Tuning a helical minibinder against an inorganic diphosphatase

The starting design is a 66-residue, three-helix minibinder modelled against an inorganic diphosphatase from Acuticoccus.

Target: MIPLDQIPLGDNPPGEINLFVTAPAEGEPLALRIDETSGALTVTHLFQSAMRYPGNCGVVPHTAVEDGMPLQAMMVGTHRLAPGTIVAVRPVGVLYVTGEVEEITLLTVPLSRLTPRYDRVASYTDLPAAELRQIAHFFCHYREVEEHGRPRTSGWGDVSEAHRTLQEAAARARRPADARS

Starting binder: MSQVELLLIIWAIKDVLRRGGDPELWEELPKLTKEIFKADPEEQEKILQELLELVRRAARQRKERQ

The predicted pose of the binder on its target:
């Protein structure tokens, strides 16, 4: 098994990068928990609504955000990609979700050589407004699985912000962890 | 273990620790998380066991709180 960090960031970052898929388009989000005694991964909640991932979600290899996780990203489109799939994508925006925990998710489209469908999309604002609202709604609400969920708010950043976010996350991944031997 | 499974496990661990671990655990968590995604499979297993011990410690601390 190859560590995630050995999968390339992309052929031409920041404009052409890889998405490592963890959650296929139209999949049901699950709330997962570690059993504190056994360490077993268990399902704690299923969403009541028909919420489904609005695209293929995952992470960008060779990146790290402040909490050490790789940078999250979503590829627009409803073709379901199996978890573990690597797909080449182009950033078109970035979604910020603010609440108790801040989340940053790059919004991407497949590269032109995979499909010409998104060739007219230079920026997230070139996507239908209803789709943008659906994406933002999903990321604001898919983690509201406790009895008293709190509201989360969202905002979009443009392509320049997406590239900056990616470049910062890539730079963070290249810095060594504080010294341990 | 697959990298998808590892990502899911790490997300679940972070959720548990967010709920009330020792503040010292928060300082170490980002470093361990970053290290695990750079490590080879054998080292990933060692780091994962360290993370799971942090989860067990946090659970004990919640039960001991008066």
């Amino acid at each position: 098994m190859i560590p995630l960090d050995q999968i390339p960031l992309g052929d031409n970052p920041p404009g052409e990068i890889n998405l490592f898929v963890t959650a296929p388009a139209e999949g049901e989000p699950l709330a997962l928990r570690i059993d504190e005694t056994s360490g077993a991964l268990t399902v704690t909640h299923l969403f009541q609504s028909a919420m489904r991932y609005p695209g293929n979600c995952g992470v960008v290899p060779h990146t790290a955000v402040e909490d050490g996780m790789p940078l999250q990203a979503m590829m627009v489109g409803t073709h379901r990609l199996a978890p573990g799939t690597i797909v080449a994508v182009r950033p078109v925006g970035v979604l910020y979700v603010t609440g108790e925990v801040e989340e940053i998710t790059l919004l991407t489209v497949p590269l032109s050589r995979l499909t010409p469908r998104y060739d007219r999309v230079a920026s997230y604002t070139d996507l239908p407004a209803a789709e943008l609202r659906q994406i933002a709604h999903f990321f604001c609400h898919y983690r509201e699985v406790e009895e008293h969920g709190r509201p989360r708010t969202s905002g979009w950043g443009d392509v320049s912000e997406a590239h900056r976010t990616l470049q910062e996350a890539a730079a963070r991944a290249r810095r060594p962890a504080d010294a341990r031997s | 273990m697959s990298q998808v499974e590892l990502l899911l496990i790490i997300w679940a661990i972070k959720d548990v620790l967010r709920r009330g671990g020792d503040p010292e655990l928060w300082e170490e968590l980002p470093k361990l998380t970053k290290e695990i995604f750079k490590a080879d499979p054998e080292e990933q297993e060692k780091i994962l066991q360290e993370l799971l011990e942090l989860v067990r410690r946090a659970a004990r601390q919640r039960k001991e709180r008066q």

The binder's first helix lies across the target's Phe20, Leu32, Ile34, Val59, Met69 and Pro70. Its second runs past the loop around Asp67 and reaches the target's tail, while the third touches Pro3 and Glu36. Every structure and effect here comes from computation, with no experimental confirmation. Replacements are always in the binder, and each mutant is built on and compared with the best design so far.

How does predicted affinity change with Gln3Ile and Arg18Trp?

Result: It falls. Early in the first helix, Gln3 hydrogen bonds to the backbone of the target's Leu4. Isoleucine keeps most of the packing but cannot make that bond, a possible cause. Trp18 rests on the target's Val101, as arginine does.

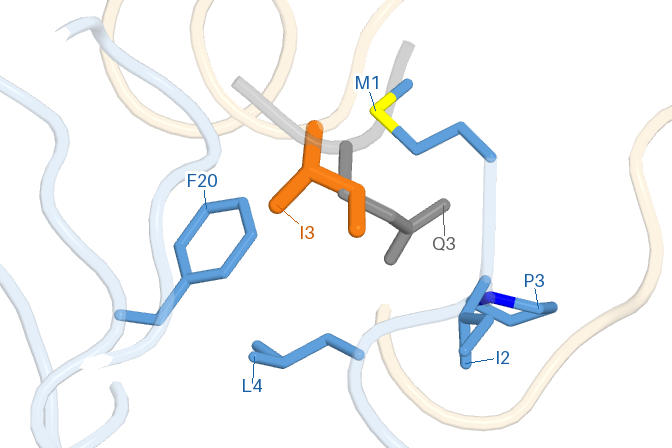
Gln3Ile beside the target's Met1, Pro3, Leu4 and Phe20, with the old side chain gray, the new one orange and target residues blue. Only one of the repeated predictions is pictured each time, with dashes for its possible hydrogen bonds; some don't hold up in repeat predictions, and the text doesn't count them.

What is the predicted binding consequence of Arg19Asp and Leu52Trp?

Result: Decline, and a steep one. Asp19 removes a positive charge near the target's Arg33 but finds no steady partner. In the third helix, Trp52 presses on the target's Ile34 and Gly39, which leucine only grazes. The contacts do not explain so large a drop.

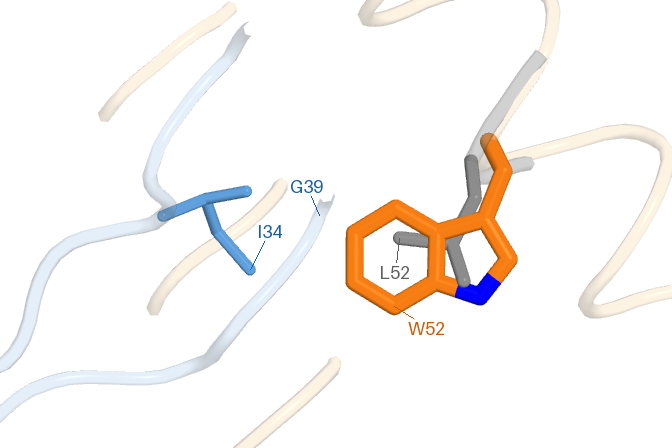
Leu52Trp with the target's Ile34 and Gly39.

Would Trp11Arg likely compromise the binder's hold?

Result: Unlikely; the hold is predicted to tighten. Midway along the first helix, tryptophan lies against the target's Met69. Arginine instead forms a salt bridge with Glu103 and a hydrogen bond with Tyr142, despite the like charge of neighbouring Arg143. A long polar side chain seems to suit this spot, and Trp11Arg is carried forward.

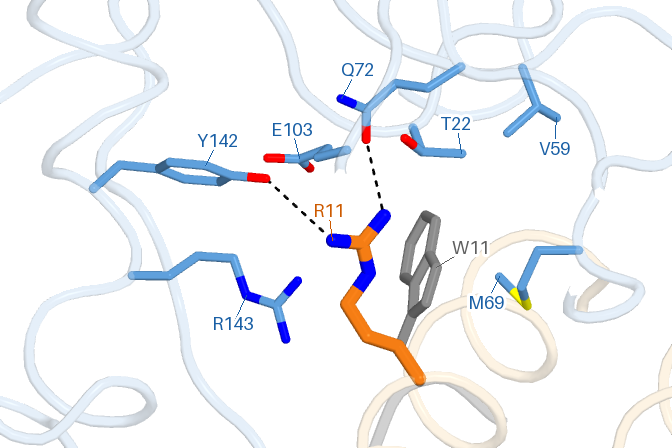
Trp11Arg among the target's Met69, Glu103, Tyr142 and Arg143.

Does the mutant with Lys38Glu and Val55Glu gain or lose affinity?

Result: It loses predicted affinity. In the second helix, Lys38 touches the target's Asp5 and hydrogen bonds to the backbone of Ala173. Glutamate cannot donate that bond and brings a negative charge toward Asp5, which may hurt. Glu55 finds no lasting contact, and the binder's Arg11 loses its salt bridge.

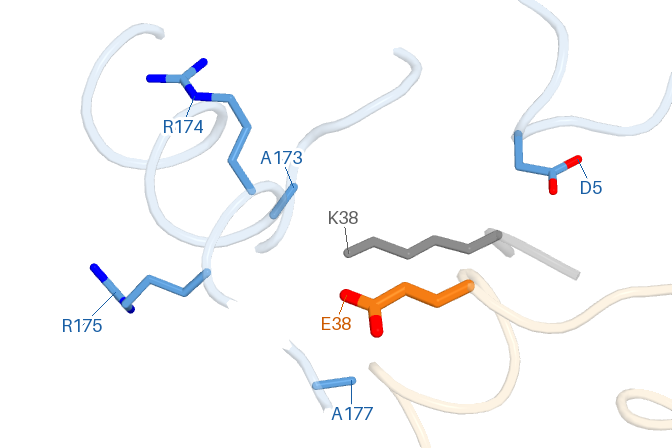
Lys38Glu near the target's Asp5, Ala173 and Arg175.

What is the verdict on Pro30Val and Lys34Arg: tighter, looser or the same?

Result: Tighter, in the prediction. Val30 sits against the target's Asp67 as proline does, and may suit the second helix better. Arg34 keeps lysine's hydrogen bonds to the backbone of the target's Arg172 and Arg175, while its packing shifts to Gly68, Arg172 and Ala177. The gain comes even though the binder's Arg11 loses its bridge to Glu103. Neither replacement can claim it alone, and both stay.

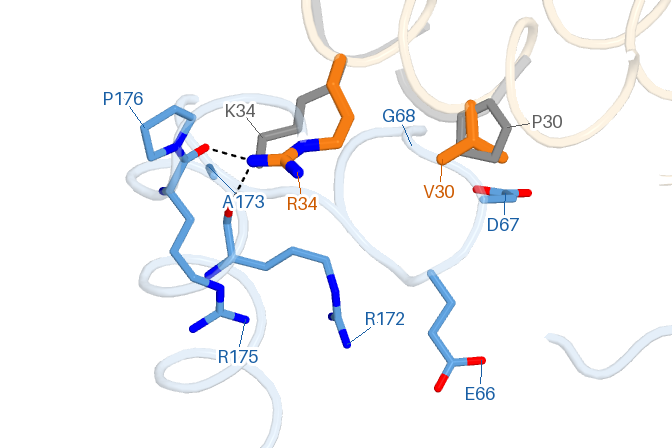
Lys34Arg and Pro30Val with the target's Asp67, Gly68, Arg172 and Arg175.

What happens to predicted affinity with Ser2Phe and Arg34Gln?

Result: It falls. Phe2, ahead of the first helix, touches the target's Met1 just as serine does. The shorter Gln34 still reaches the target's Gly68 but gives up both backbone bonds to the tail, a plausible cost. The binder's Gln3 also loses its bond to Leu4.

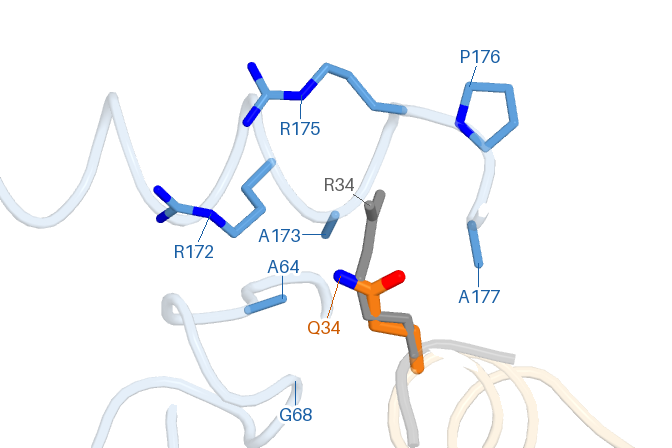
Arg34Gln with the target's Gly68, Arg172 and Arg175.

Which word sums up the expected effect of Lys31Phe and Arg34Asn on binding?

Result: Decline. Phe31 keeps lysine's contact with the target's Ala177. Asn34 merely brushes the target's Ala64 and Gly68, with no bonds to the tail, again suggesting that reach matters here.

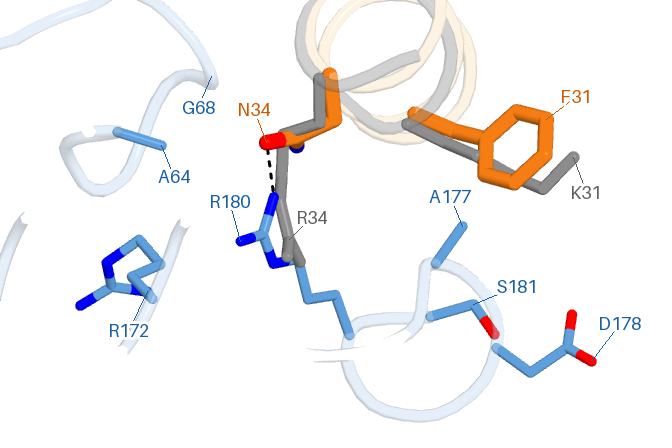
Arg34Asn and Lys31Phe near the target's Gly68, Arg172 and Ala177.

Are Arg19His and Phe37Leu likely to weaken the hold?

Result: Unlikely; the predicted hold stays about the same, so the best design so far stands. His19 drops the salt bridge that arginine now makes with the target's Glu36. In the second helix, Phe37 covers the target's Leu4, Met69 and Pro70, while the smaller leucine keeps only Pro70. Those lost contacts appear dispensable.

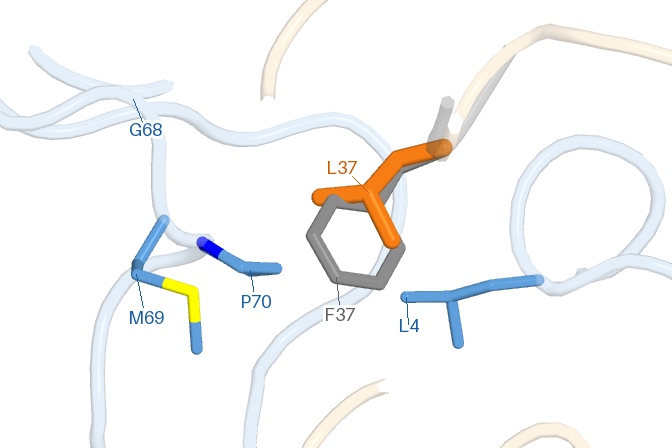
Phe37Leu beside the target's Leu4, Met69 and Pro70.

Is affinity gained or lost with Ile9Asp and Asp15Gln?

Result: Neither, by prediction, and the pair is set aside. Both sit in the first helix. Asp9 still touches the target's Leu41, despite its charge. Gln15 trades a salt bridge with the target's Arg143 for a hydrogen bond to Glu146, perhaps an even exchange.

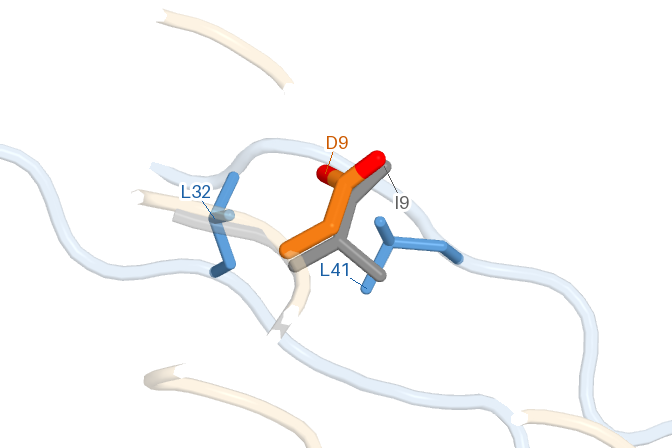
Ile9Asp with the target's Leu32 and Leu41.

Do Leu7Arg and Ile9Thr make binding tighter, looser or the same?

Result: Far looser in the model, which no longer places the binder reliably. Leu7 normally nestles among the target's Phe20, Val59 and Pro70, and Ile9 meets Leu41. Since position 9 tolerates aspartate, the likelier cause is arginine's charge entering that greasy patch.

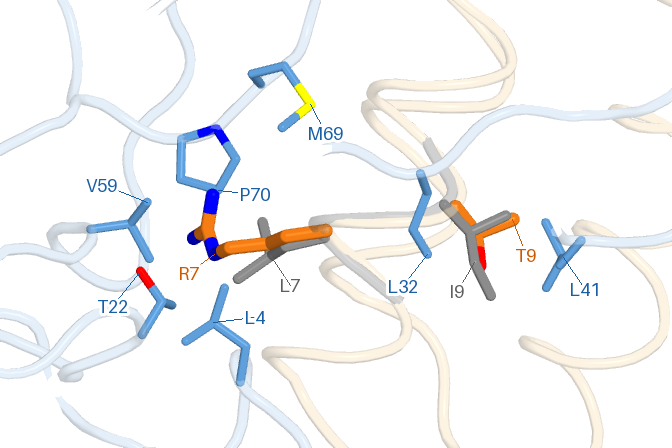
Leu7Arg and Ile9Thr laid onto the earlier design's pose, near the target's Leu41, Val59 and Pro70.

How does predicted affinity respond to Arg11Glu and Arg34Val?

Result: It falls. Glu11 turns a like-charge encounter with the target's Arg143 into a salt bridge, but the binder's Asp15 loses its own bridge to that residue. Val34 only skims the target's Gly68 and cannot bond to the tail, fitting the pattern of shorter side chains here.

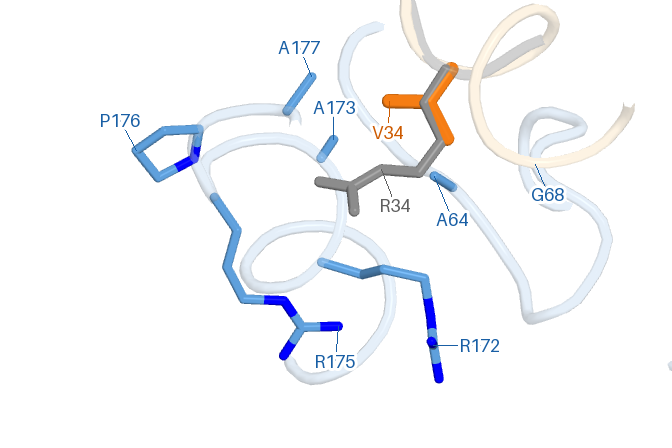
Arg34Val with the target's Gly68, Arg172 and Arg175.

In brief, what effect on binding is predicted for Lys31Asp and Glu35Lys?

Result: Essentially none, and neither is kept. Within the second helix, Asp31 largely lets go of the target's Ala177 and Lys35 takes up that contact, so the two may offset each other.

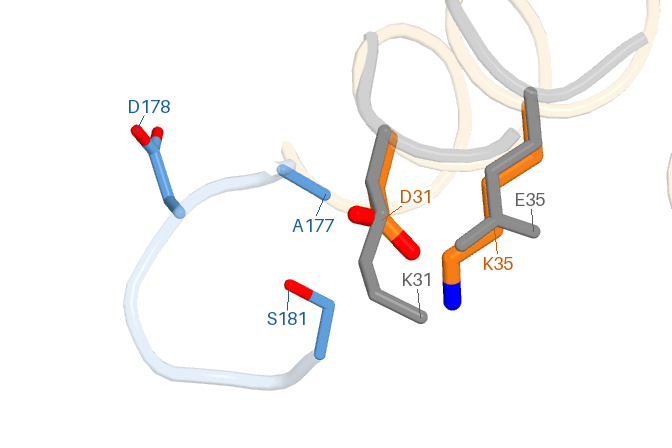
Lys31Asp and Glu35Lys near the target's Ala177 and Asp178.

Would Val16Gln and Pro41Leu be expected to loosen the binder's grip?

Result: No; the modelled grip tightens. In the first helix, Val16 touches the target's Glu36. Glutamine instead lies along Arg33 and Ile34 and hydrogen bonds to the Ile34 backbone, which valine's side chain cannot do. Leu41, in the third helix, keeps proline's contact with the target's Pro3. The binder's Arg56 gains a bond to the Glu36 backbone, while its Arg19 loses a salt bridge. The new bonds may explain the gain, though neither replacement is tested alone. Both are carried forward.

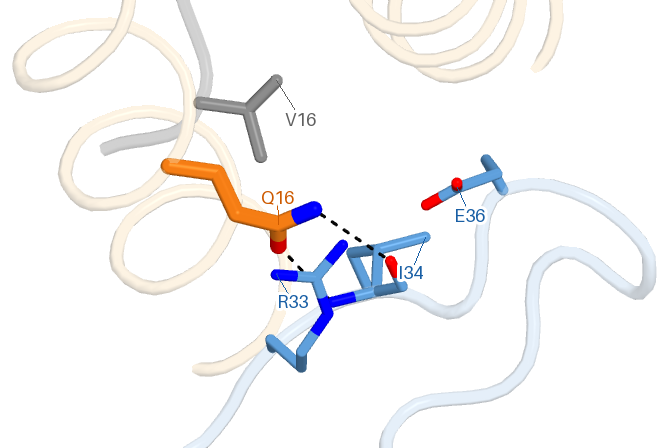
Val16Gln beside the target's Arg33, Ile34 and Glu36.

Does the Leu8Glu and Ile9Gln mutant gain or lose affinity?

Result: It is predicted to lose a great deal, with no dependable bound arrangement. Leu8 had rested on the target's Leu32, and Ile9 on Ile34 and Leu41. Making both polar probably spoils this hydrophobic contact, with the charge at position 8 the stronger suspect given the earlier tolerance at 9.

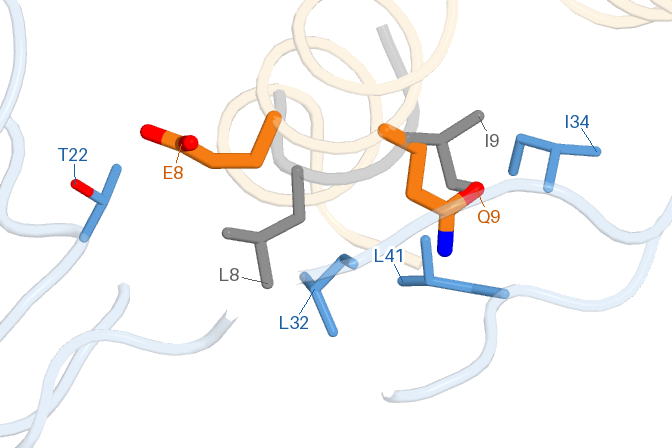
Leu8Glu and Ile9Gln laid onto the earlier design's pose, near the target's Leu32, Ile34 and Leu41.

Tighter, looser or the same with Asp22Asn?

Result: About the same predicted binding, so it is not adopted. In this binder loop, neither side chain has a steady target contact, so removing the charge presumably matters little.

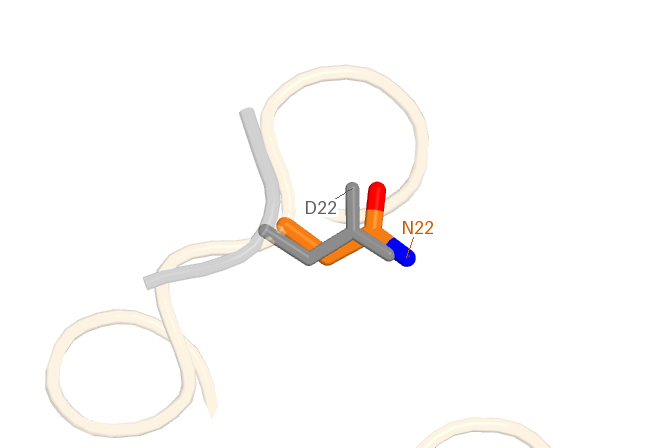
Asp22Asn, with no target residue close enough to be drawn.

Where does predicted affinity go with Glu27Asp and Phe37Met?

Result: It holds roughly steady, and the best design so far is unchanged. Position 27, in the second helix, stays clear of the target either way. Met37, like leucine before it, keeps the target's Pro70 but leaves Leu4 and Met69, suggesting that the aromatic ring is optional.

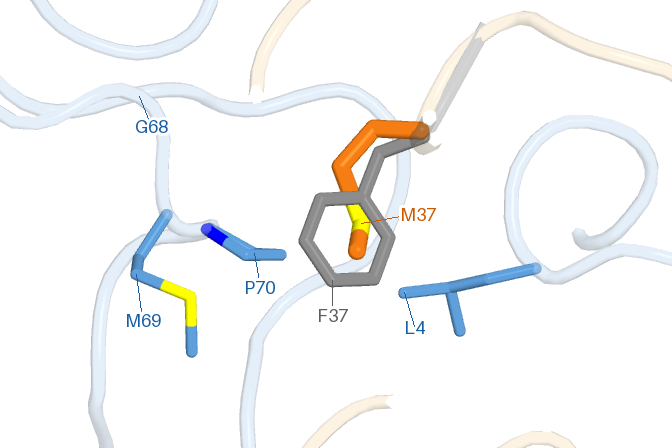
Phe37Met with the target's Leu4, Met69 and Pro70.

In a word or two, what is the expected binding consequence of Phe37Met with Leu52Ile?

Result: Little change, and the pair is not kept. Met37 again holds only the target's Pro70. Ile52 grazes the target's Ile34 and Gly39 much as leucine does, as might be expected from a side chain of equal size.

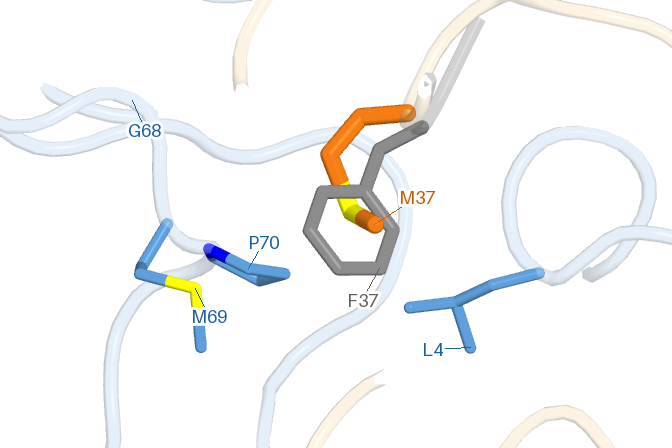
Phe37Met in this mutant, beside the target's Leu4, Met69 and Pro70.

The best design overall carries Trp11Arg, Val16Gln, Pro30Val, Lys34Arg and Pro41Leu. Its predicted binding is far better than the start's, and its interface is modelled with confidence.

Final binder: MSQVELLLIIRAIKDQLRRGGDPELWEELVKLTREIFKADLEEQEKILQELLELVRRAARQRKERQ

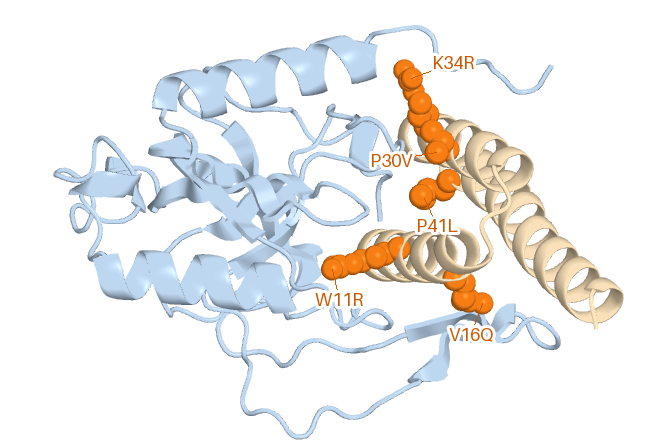
The final complex, with the target pale blue, the binder pale orange and the side chains that differ from the start as orange spheres.

For this target, the predictions favor a hydrophobic face on the first helix, with the binder's Leu7 against the target's Phe20, Val59 and Pro70, and its Leu8 against Leu32. Around that core they favor long side chains that donate hydrogen bonds: Arg11 to the target's Tyr142, Gln3 and Gln16 to the backbone of Leu4 and Ile34, and Arg34 and Lys38 to the backbone of the tail. Binder position 37 accepts phenylalanine, leucine or methionine over the target's Pro70, and positions 22 and 27 tolerate conservative changes.

The predictions disfavor charge at binder positions 7 or 8, shorter side chains at 34, glutamate at 38 and possibly tryptophan at 52. Each warning comes from mutants with paired replacements, so the blame remains an inference.